# Editing an antibody Fv against a Clostridium DUF4237 protein

The surface this antibody covered on its target, a DUF4237 domain-containing protein from Clostridium, was made largely of loops, with a few strands and the edge of a helix. It mixed lysines and arginines with exposed backbone and hydrophobic patches. All structures and binding effects here are model predictions, not experimental findings.

Target sequence: MDLTKGNRPIKPLRVGEVIDRFGRETGNYVSLKYPTVTYEERALPYVKNPNAYHQYEIIKPILGVEYGEIAEAFGQCGGGIQYILPKSLKYYLENGYIREIFN

Starting Fv: VH: EVQLVESGGGLVQPGGSLRLSCAASGFTISNYYIHWVRKAPGKGLEWVARIFPSFGSTRYADSVKGRFTISADTSKNTAYLQMNSLRAEDTAVYYCSRSELDGPGVFDYWGQGTLVTVSS VL: DIQMTQSPSSLSASVGDRVTITCRASQDDVGEVAWYQEKPGKAPKLLIYSTDTLESGVPSRFSGSRSGTDFTLTISSLQPEDFATYYCQQGDLYSYTFGQGTKVEIK

Here is the predicted structure of the unmutated complex.
Amino acid sequence: MDLTKGNRPIKPLRVGEVIDRFGRETGNYVSLKYPTVTYEERALPYVKNPNAYHQYEIIKPILGVEYGEIAEAFGQCGGGIQYILPKSLKYYLENGYIREIFN
Amino acid sequence: EVQLVESGGGLVQPGGSLRLSCAASGFTISNYYIHWVRKAPGKGLEWVARIFPSFGSTRYADSVKGRFTISADTSKNTAYLQMNSLRAEDTAVYYCSRSELDGPGVFDYWGQGTLVTVSS
Amino acid sequence: DIQMTQSPSSLSASVGDRVTITCRASQDDVGEVAWYQEKPGKAPKLLIYSTDTLESGVPSRFSGSRSGTDFTLTISSLQPEDFATYYCQQGDLYSYTFGQGTKVEIK
């Protein structure tokens, strides 16, 4: 959920950047892994589930990505930086823009 | 239960103005994208506009840019469509709908619509 | 903008028939597609999202698929309540477009 004020700036995500999220690939909201953004700073609408955590490496540049500071929402403090992809993670996975990384 | 109720439709002459309202209940509009989608007589569905109410960011279809303005009042849990410089081709049933912020760009709940007739 | 060209514009079918409706995207960078059912005097109802995922409460006779830029809605065995108009829709952060609709009529 993106609750930032005003119009958000747009930037590319570049090859080699690592993005992560708590949630399924049908969504389009991510954070950069570095610096690490906590679950609470993401202000997500559901209860924290460690098994929902996923990381992805950017393989091809993703253009048109909106970003901004996460506002308080859903009983969470917010404060992290969120990135909103133009399409779902599923699209970017299937078309080779990102690949999931496992640790 | 999730509900969206449109109001404010009516008959208006070309060049006129009209303001539609979408009252939401069962959810907080600041947590969703709110949309207007219209269906002209004998035609299909056409997306019109979207707002993220907490942020105020908006998007418009090319057919309405510069003439329509979508807005929201989160304290009233209500979205609005201000329609100016109306044309005969704007005649349609106007639906309010929502989509999830972090999800597919699809319209999961719709109101019953309000009829706008622009007659020359 | 991505255009969605839906075909056929109408079809006649009998209860029990297999019905197939196709949407073709104008560009190969289209993401996922949703499908809606519209009945006279009623708001559209979401059937399928993310190309092939059934919305909760939608009967399993509905399915969606993709081949290249062609997206397909299939009704495996048409029921009396399925006579309606169907729309495909693509959407991303910047734009939302519907196909022109397919009216499914009783033969």

HC and LC mark the antibody's heavy and light chains, each numbered sequentially. Each mutant was compared with the template, the best design up to that point.

## HC D102H/LC D29E

Predicted binding was unchanged by HC D102H/LC D29E. HC Asp102, in CDR-H3, had formed a salt bridge with target Arg21 and hydrogen bonds to the backbone of Asn28 and Tyr29; histidine only grazed Arg24 and Thr26. In CDR-L1, LC Glu29 lost the backbone hydrogen bond to target Lys87. The antibody shifted, however, bringing HC Phe52 against target Tyr29 and HC Phe55 against Ile84, which may have compensated. The template was kept.

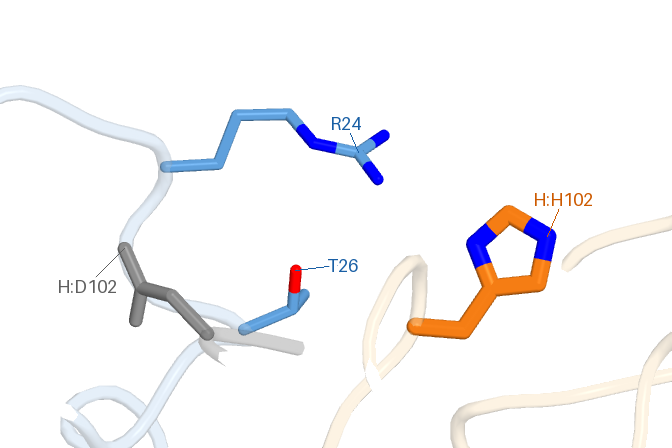
HC D102H near target Arg24 and Thr26, with the old binder laid onto the new pose (old side chain gray, new one orange, target residues blue). Here and below, any dashes link polar atoms that lie close in one sampled model; the description keeps to bonds found in a majority of the models.

## HC N31R

HC N31R scored level with the template. In CDR-H1, asparagine had rested against target Phe74, whereas arginine found no lasting partner, so that contact seemed dispensable. The edit was not retained.

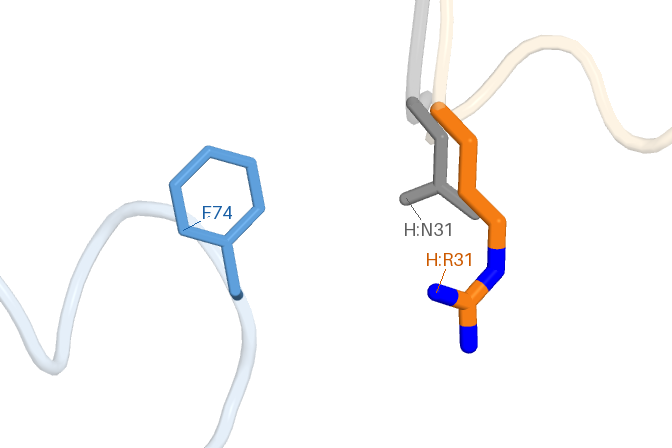
HC N31R with target Phe74.

## HC S54T

HC S54T also left predicted binding unchanged. The CDR-H2 serine had only brushed target Thr4, and threonine made no stable contact. With apparently little at stake here, the template stayed.

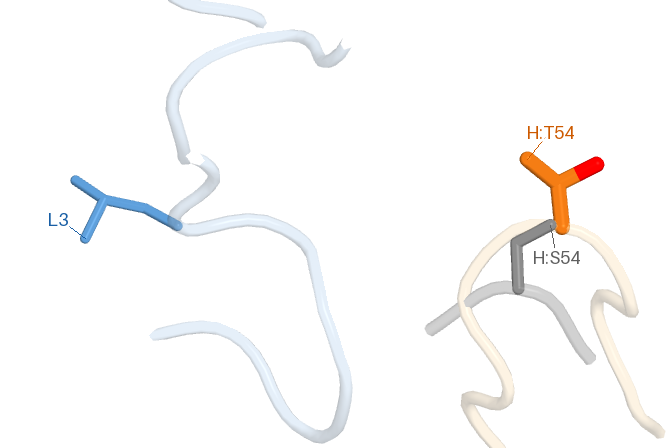
HC S54T with target Leu3.

## HC S57R/LC G31D

HC S57R/LC G31D underperformed in silico and was dropped. HC Ser57 had lain at the edge of target Arg8, and LC Gly31 beside Lys87 and Tyr91. The mutant could not be placed reliably. Arginine may have repelled Arg8, or aspartate may have crowded the glycine's site.

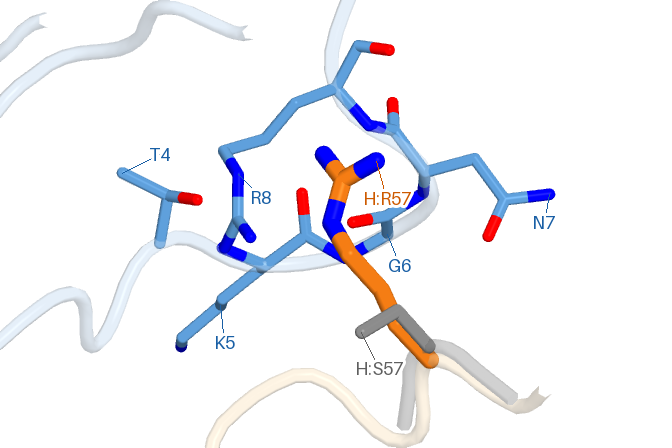
HC S57R by target Thr4 through Arg8, with the mutant laid onto the template's pose.

## HC S54D/LC L93T

The modelled interaction got weaker with HC S54D/LC L93T, which yielded no trustworthy pose and was discarded. HC Ser54 was peripheral, but LC Leu93 in CDR-L3 had nestled against target Glu66, Ile84 and Pro86, with a backbone hydrogen bond to Pro86. Smaller, polar threonine would probably fill that patch poorly, although the new aspartate could also have contributed.

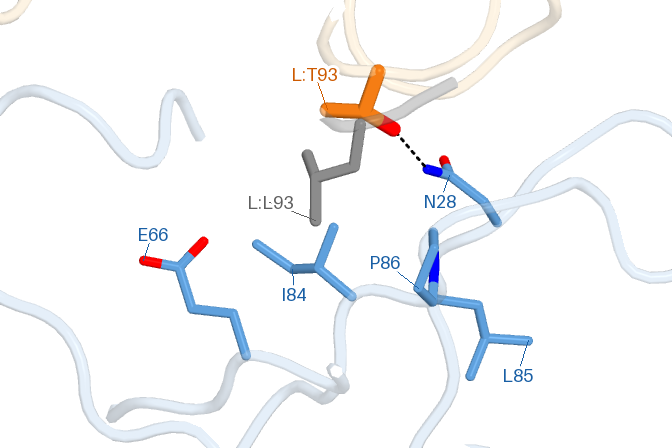
LC L93T with target Glu66, Ile84 and Pro86.

## HC T58H/LC T53E

The predicted effect of HC T58H/LC T53E was positive. Neither threonine had engaged the target, nor did HC His58, but LC Glu53 in CDR-L2 formed a salt bridge with target Arg24. HC Phe55 also gained packing on target Ala73, and HC Leu101 on Phe74, while LC Glu32 lost its hydrogen bond to Ser88 and approached the like-charged Glu94. The salt bridge was a plausible cause, though it was not tested alone. Both edits entered the template.

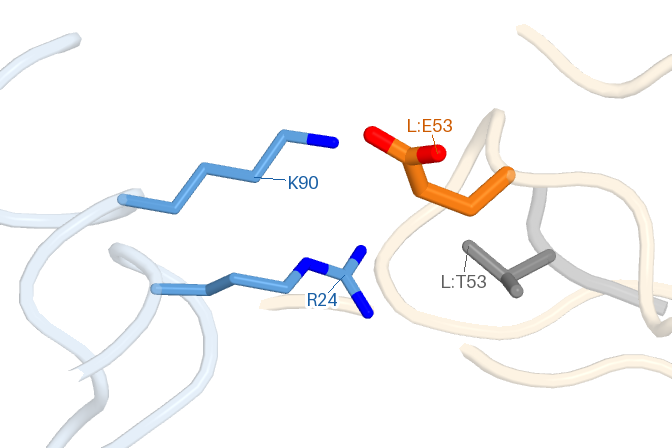
LC T53E with target Arg24 and Lys90.

## HC P104A/LC D29E

HC P104A/LC D29E scored below the new template and was set aside. HC Pro104 had pressed on target Thr26, which alanine hardly reached, and LC Glu29 again lacked the hydrogen bond to Lys87. The packing on target Ala73 and Phe74 vanished too, though new contacts appeared at Gly27, Asn28 and Ser88. Since D29E had appeared in a neutral pair earlier, losing proline's packing and rigidity may have mattered.

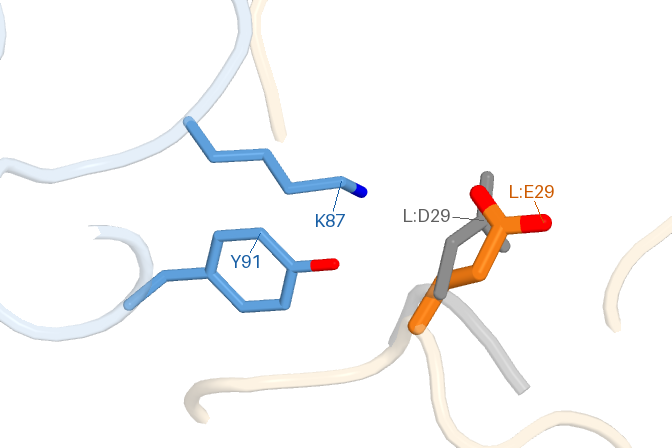
LC D29E with target Lys87 and Tyr91.

## LC D52W

LC D52W sharply reduced predicted binding. The CDR-L2 aspartate had paired with target Lys90, and with tryptophan no dependable pose emerged. Trading a salt bridge for a bulky, neutral ring likely explained the drop, and aspartate stayed.

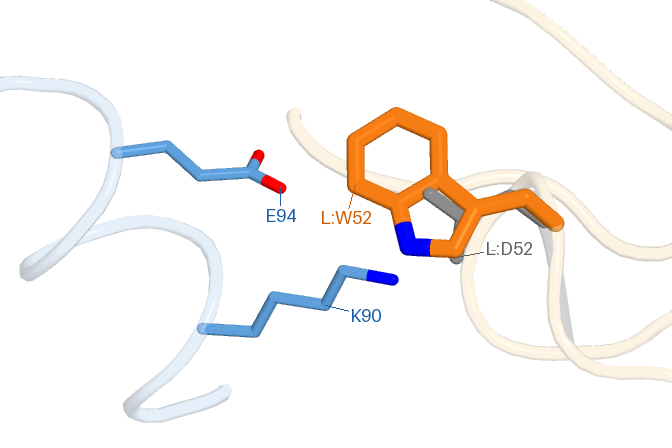
LC D52W near target Lys90 and Glu94, with the mutant laid onto the template's pose.

## HC G103D/LC Y94K

HC G103D/LC Y94K scored far below the template and was rejected, its pose uncertain. HC Gly103 had skimmed target Thr26, Gly27 and Asn28, perhaps leaving no room for a side chain. LC Tyr94 had lain against target Pro86, a ring-to-ring contact that lysine would mimic poorly. Either edit could have been responsible.

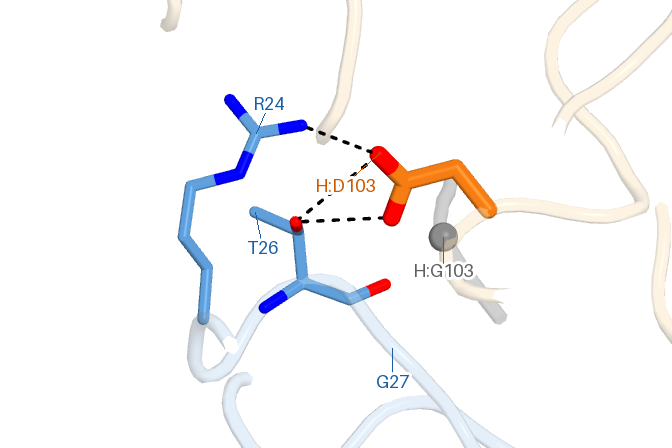
HC G103D with target Arg24, Thr26 and Gly27.

## LC G31D/S50G

The predicted effect of LC G31D/S50G was negative, and no convincing pose was found. LC Ser50 had hydrogen-bonded to target Lys90 through backbone, a bond glycine could keep in principle, though it might loosen the loop. G31D, beside target Lys87 and Tyr91, had now appeared in two weaker mutants, casting suspicion on it. Neither edit was kept.

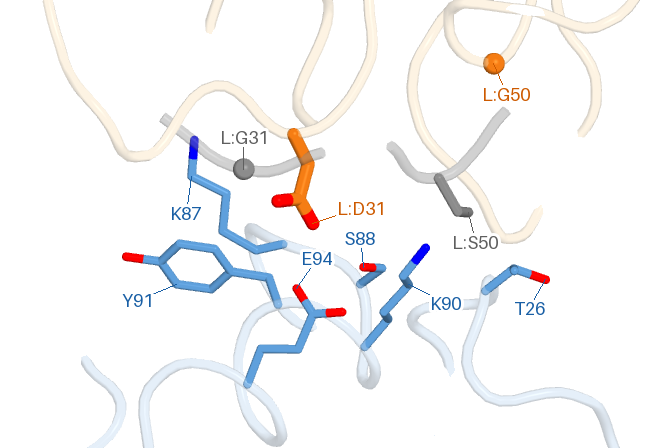
LC G31D/S50G with target Lys87, Ser88, Lys90 and Tyr91.

## HC P104R

With HC P104R, the modelled interaction became much weaker. Proline had sat against target Thr26, whereas the arginine mutant had no reliable placement. As with alanine, losing the ring may have cost both packing and CDR-H3 shape, so proline remained.

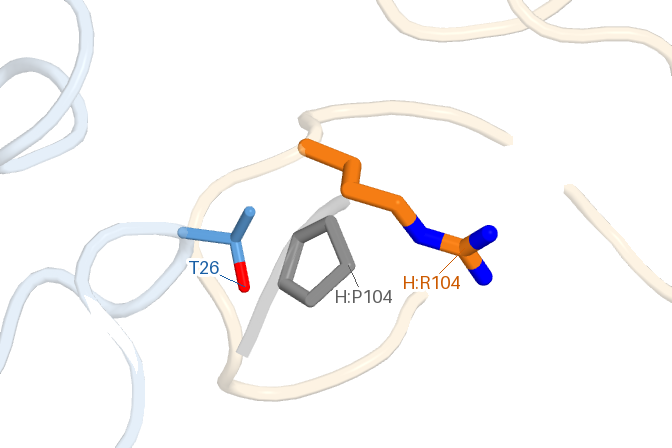
HC P104R with target Thr26.

## LC G31E

LC G31E underperformed in silico. Unlike the lightly touching glycine, glutamate hydrogen-bonded to target Ser88, but the pose moved. Despite new heavy-chain contacts with target Tyr29 and Arg8, LC Asp29 lost its bond to Lys87 and LC Glu32 its packing on Lys90. Together with the aspartate mutants, this suggested that an acidic side chain fitted badly here despite the nearby lysines. Glycine was retained.

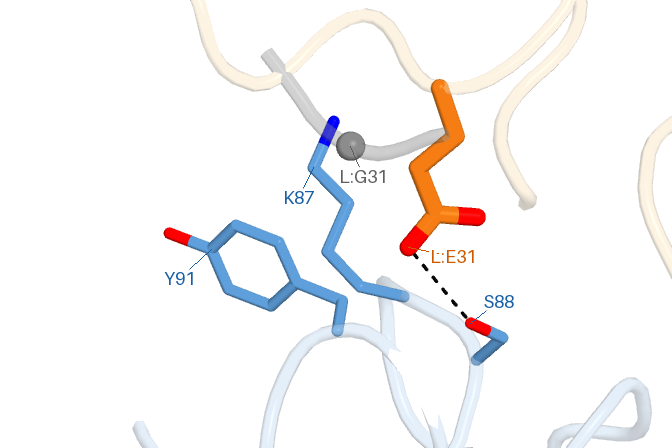
LC G31E with target Lys87, Ser88 and Tyr91.

## HC S30M/LC D29I

Predicted binding fell steeply with HC S30M/LC D29I, which had no credible pose and was dropped. HC Ser30 had made no lasting contact, while LC Asp29 had bonded to target Lys87. A branched, hydrophobic isoleucine beside that lysine was the likelier problem, though the edits were not separated.

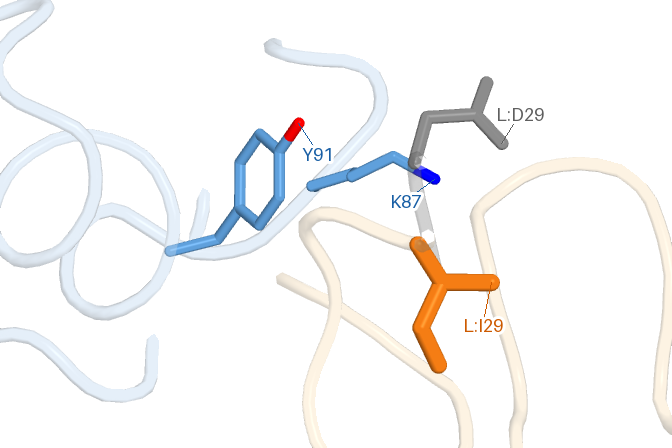
LC D29I near target Lys87 and Tyr91, with the mutant laid onto the template's pose.

## HC Y33I

HC Y33I scored far below the template, and its pose was unresolved. HC Tyr33 had hydrogen-bonded to target Tyr29 in the starting design but only grazed it in this template, so contacts alone did not explain so large a loss. The ring, which was kept, may have supported neighbouring loops.

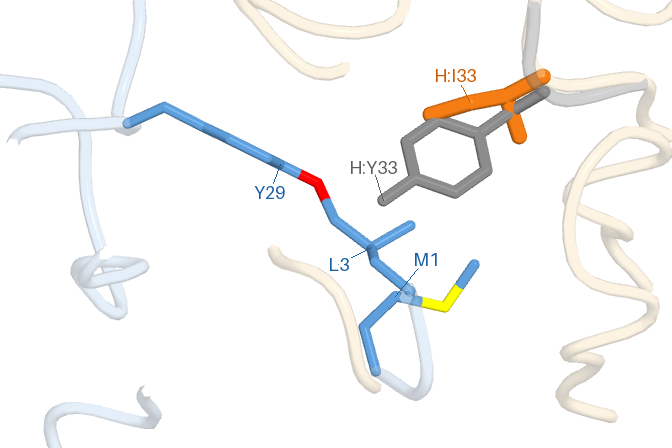
HC Y33I near target Met1, Leu3 and Tyr29, with the mutant laid onto the template's pose.

## HC S30R

HC S30R had no clear predicted effect. Serine had stood clear of the target, and arginine merely brushed Phe74. This rim position evidently had room for a long side chain, but the edit was not adopted.

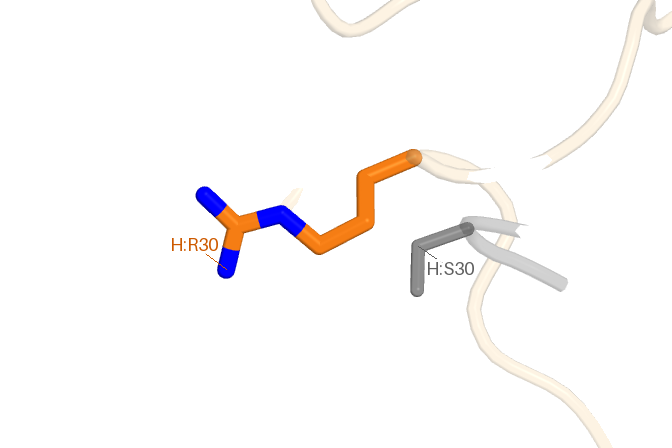
HC S30R, with no target residue close enough to be drawn.

## LC D29Y

The predicted effect of LC D29Y was strongly negative. Aspartate's backbone hydrogen bond to target Lys87 gave way to a pose too uncertain to read. Tyrosine and isoleucine had both accompanied large losses, and glutamate milder outcomes, suggesting that this site preferred an acid. Aspartate stayed.

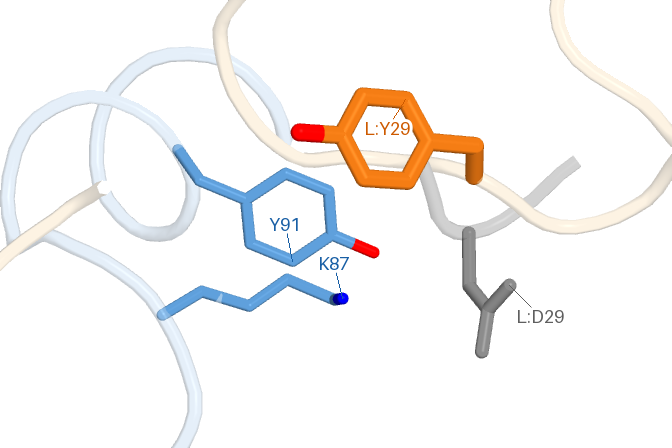
LC D29Y near target Lys87 and Tyr91, with the mutant laid onto the template's pose.

## HC F52E

HC F52E outperformed the template in silico by a wide margin. The CDR-H2 phenylalanine had contacted target Leu3 and Phe74; glutamate instead formed a salt bridge with Arg8, while HC Phe55 left Ala73. Pairing the arginine's charge was apparently worth more than the hydrophobic contacts given up. This mutant became the template.

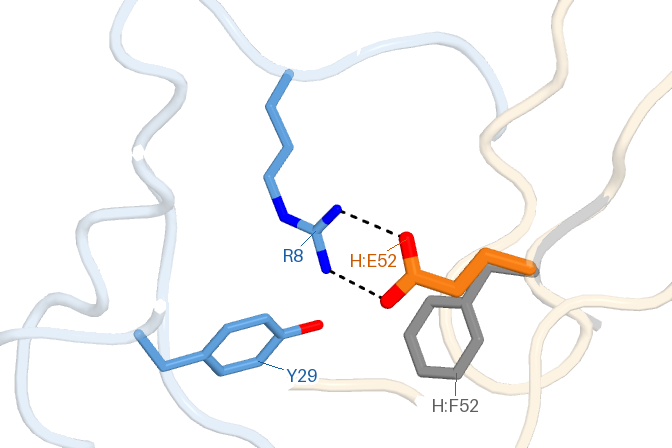
HC F52E with target Arg8 and Tyr29, with the old binder laid onto the new pose.

## HC F55Y/G105F

Predicted binding improved with HC F55Y/G105F. HC Tyr55 kept phenylalanine's packing on target Arg8, extended it to Gly6 and made a backbone hydrogen bond with Lys5. HC Phe105 reached target Asn28 and Lys87, where glycine had made no stable contact. HC Tyr33 also regained its bond to target Tyr29, and LC Asp29 settled against Lys87. Either aromatic could have helped by covering more surface, and both were kept.

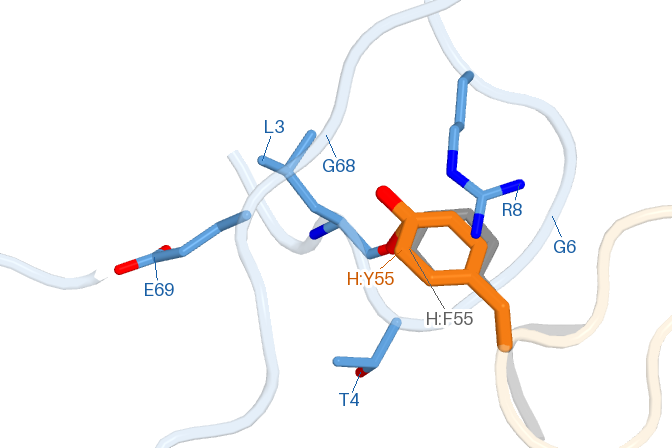
HC F55Y with target Gly6, Arg8, Gly68 and Glu69.

## The resulting design

The best design carried HC F52E/F55Y/T58H/G105F and LC T53E. It scored far above the start in silico, with a confidently modelled interface.

Final Fv: VH: EVQLVESGGGLVQPGGSLRLSCAASGFTISNYYIHWVRKAPGKGLEWVARIEPSYGSHRYADSVKGRFTISADTSKNTAYLQMNSLRAEDTAVYYCSRSELDGPFVFDYWGQGTLVTVSS VL: DIQMTQSPSSLSASVGDRVTITCRASQDDVGEVAWYQEKPGKAPKLLIYSTDELESGVPSRFSGSRSGTDFTLTISSLQPEDFATYYCQQGDLYSYTFGQGTKVEIK

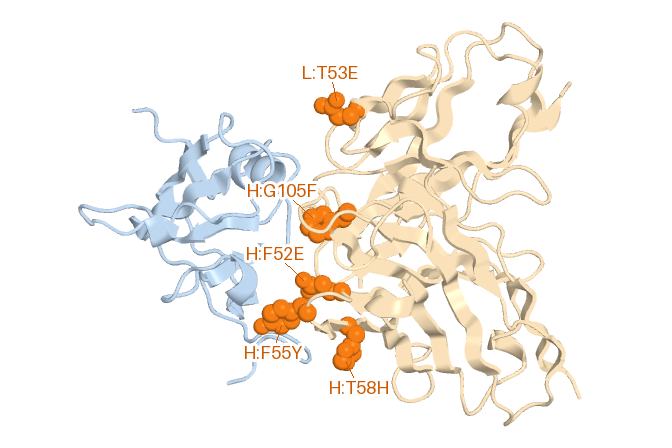
The final complex, with the target pale blue, the binder pale orange and side chains that differ from the start as orange spheres.

## What this target wants from a binder

The predictions favored acids placed to meet specific basic residues: HC Glu52 for target Arg8, LC Asp52 for Lys90 and LC Asp29 beside Lys87. LC Asp92 with target Lys87, HC Asp102 with Arg21 and HC Arg59 with Glu66 completed the modelled charge pairs, though Asp102 was replaced without loss in one shifted mutant. LC Glu53 came with a predicted gain, but its bridge to Arg24 was not among the final contacts.

Around these charges, the models favored rings and hydrophobic side chains: HC Tyr33 and Leu101 at target Tyr29, HC Tyr55 over Gly6 and Arg8, HC Phe105 against Asn28 and Lys87, and LC Leu93 and Tyr94 around Pro86. Of these, only Tyr33 was tested alone.

They argued against replacing HC Pro104 or Tyr33, putting bulky neutral residues at LC 29 or 52, and adding acids at LC Gly31 or, less certainly, HC Gly103. Single edits at HC 30, 31 and 54 made little predicted difference.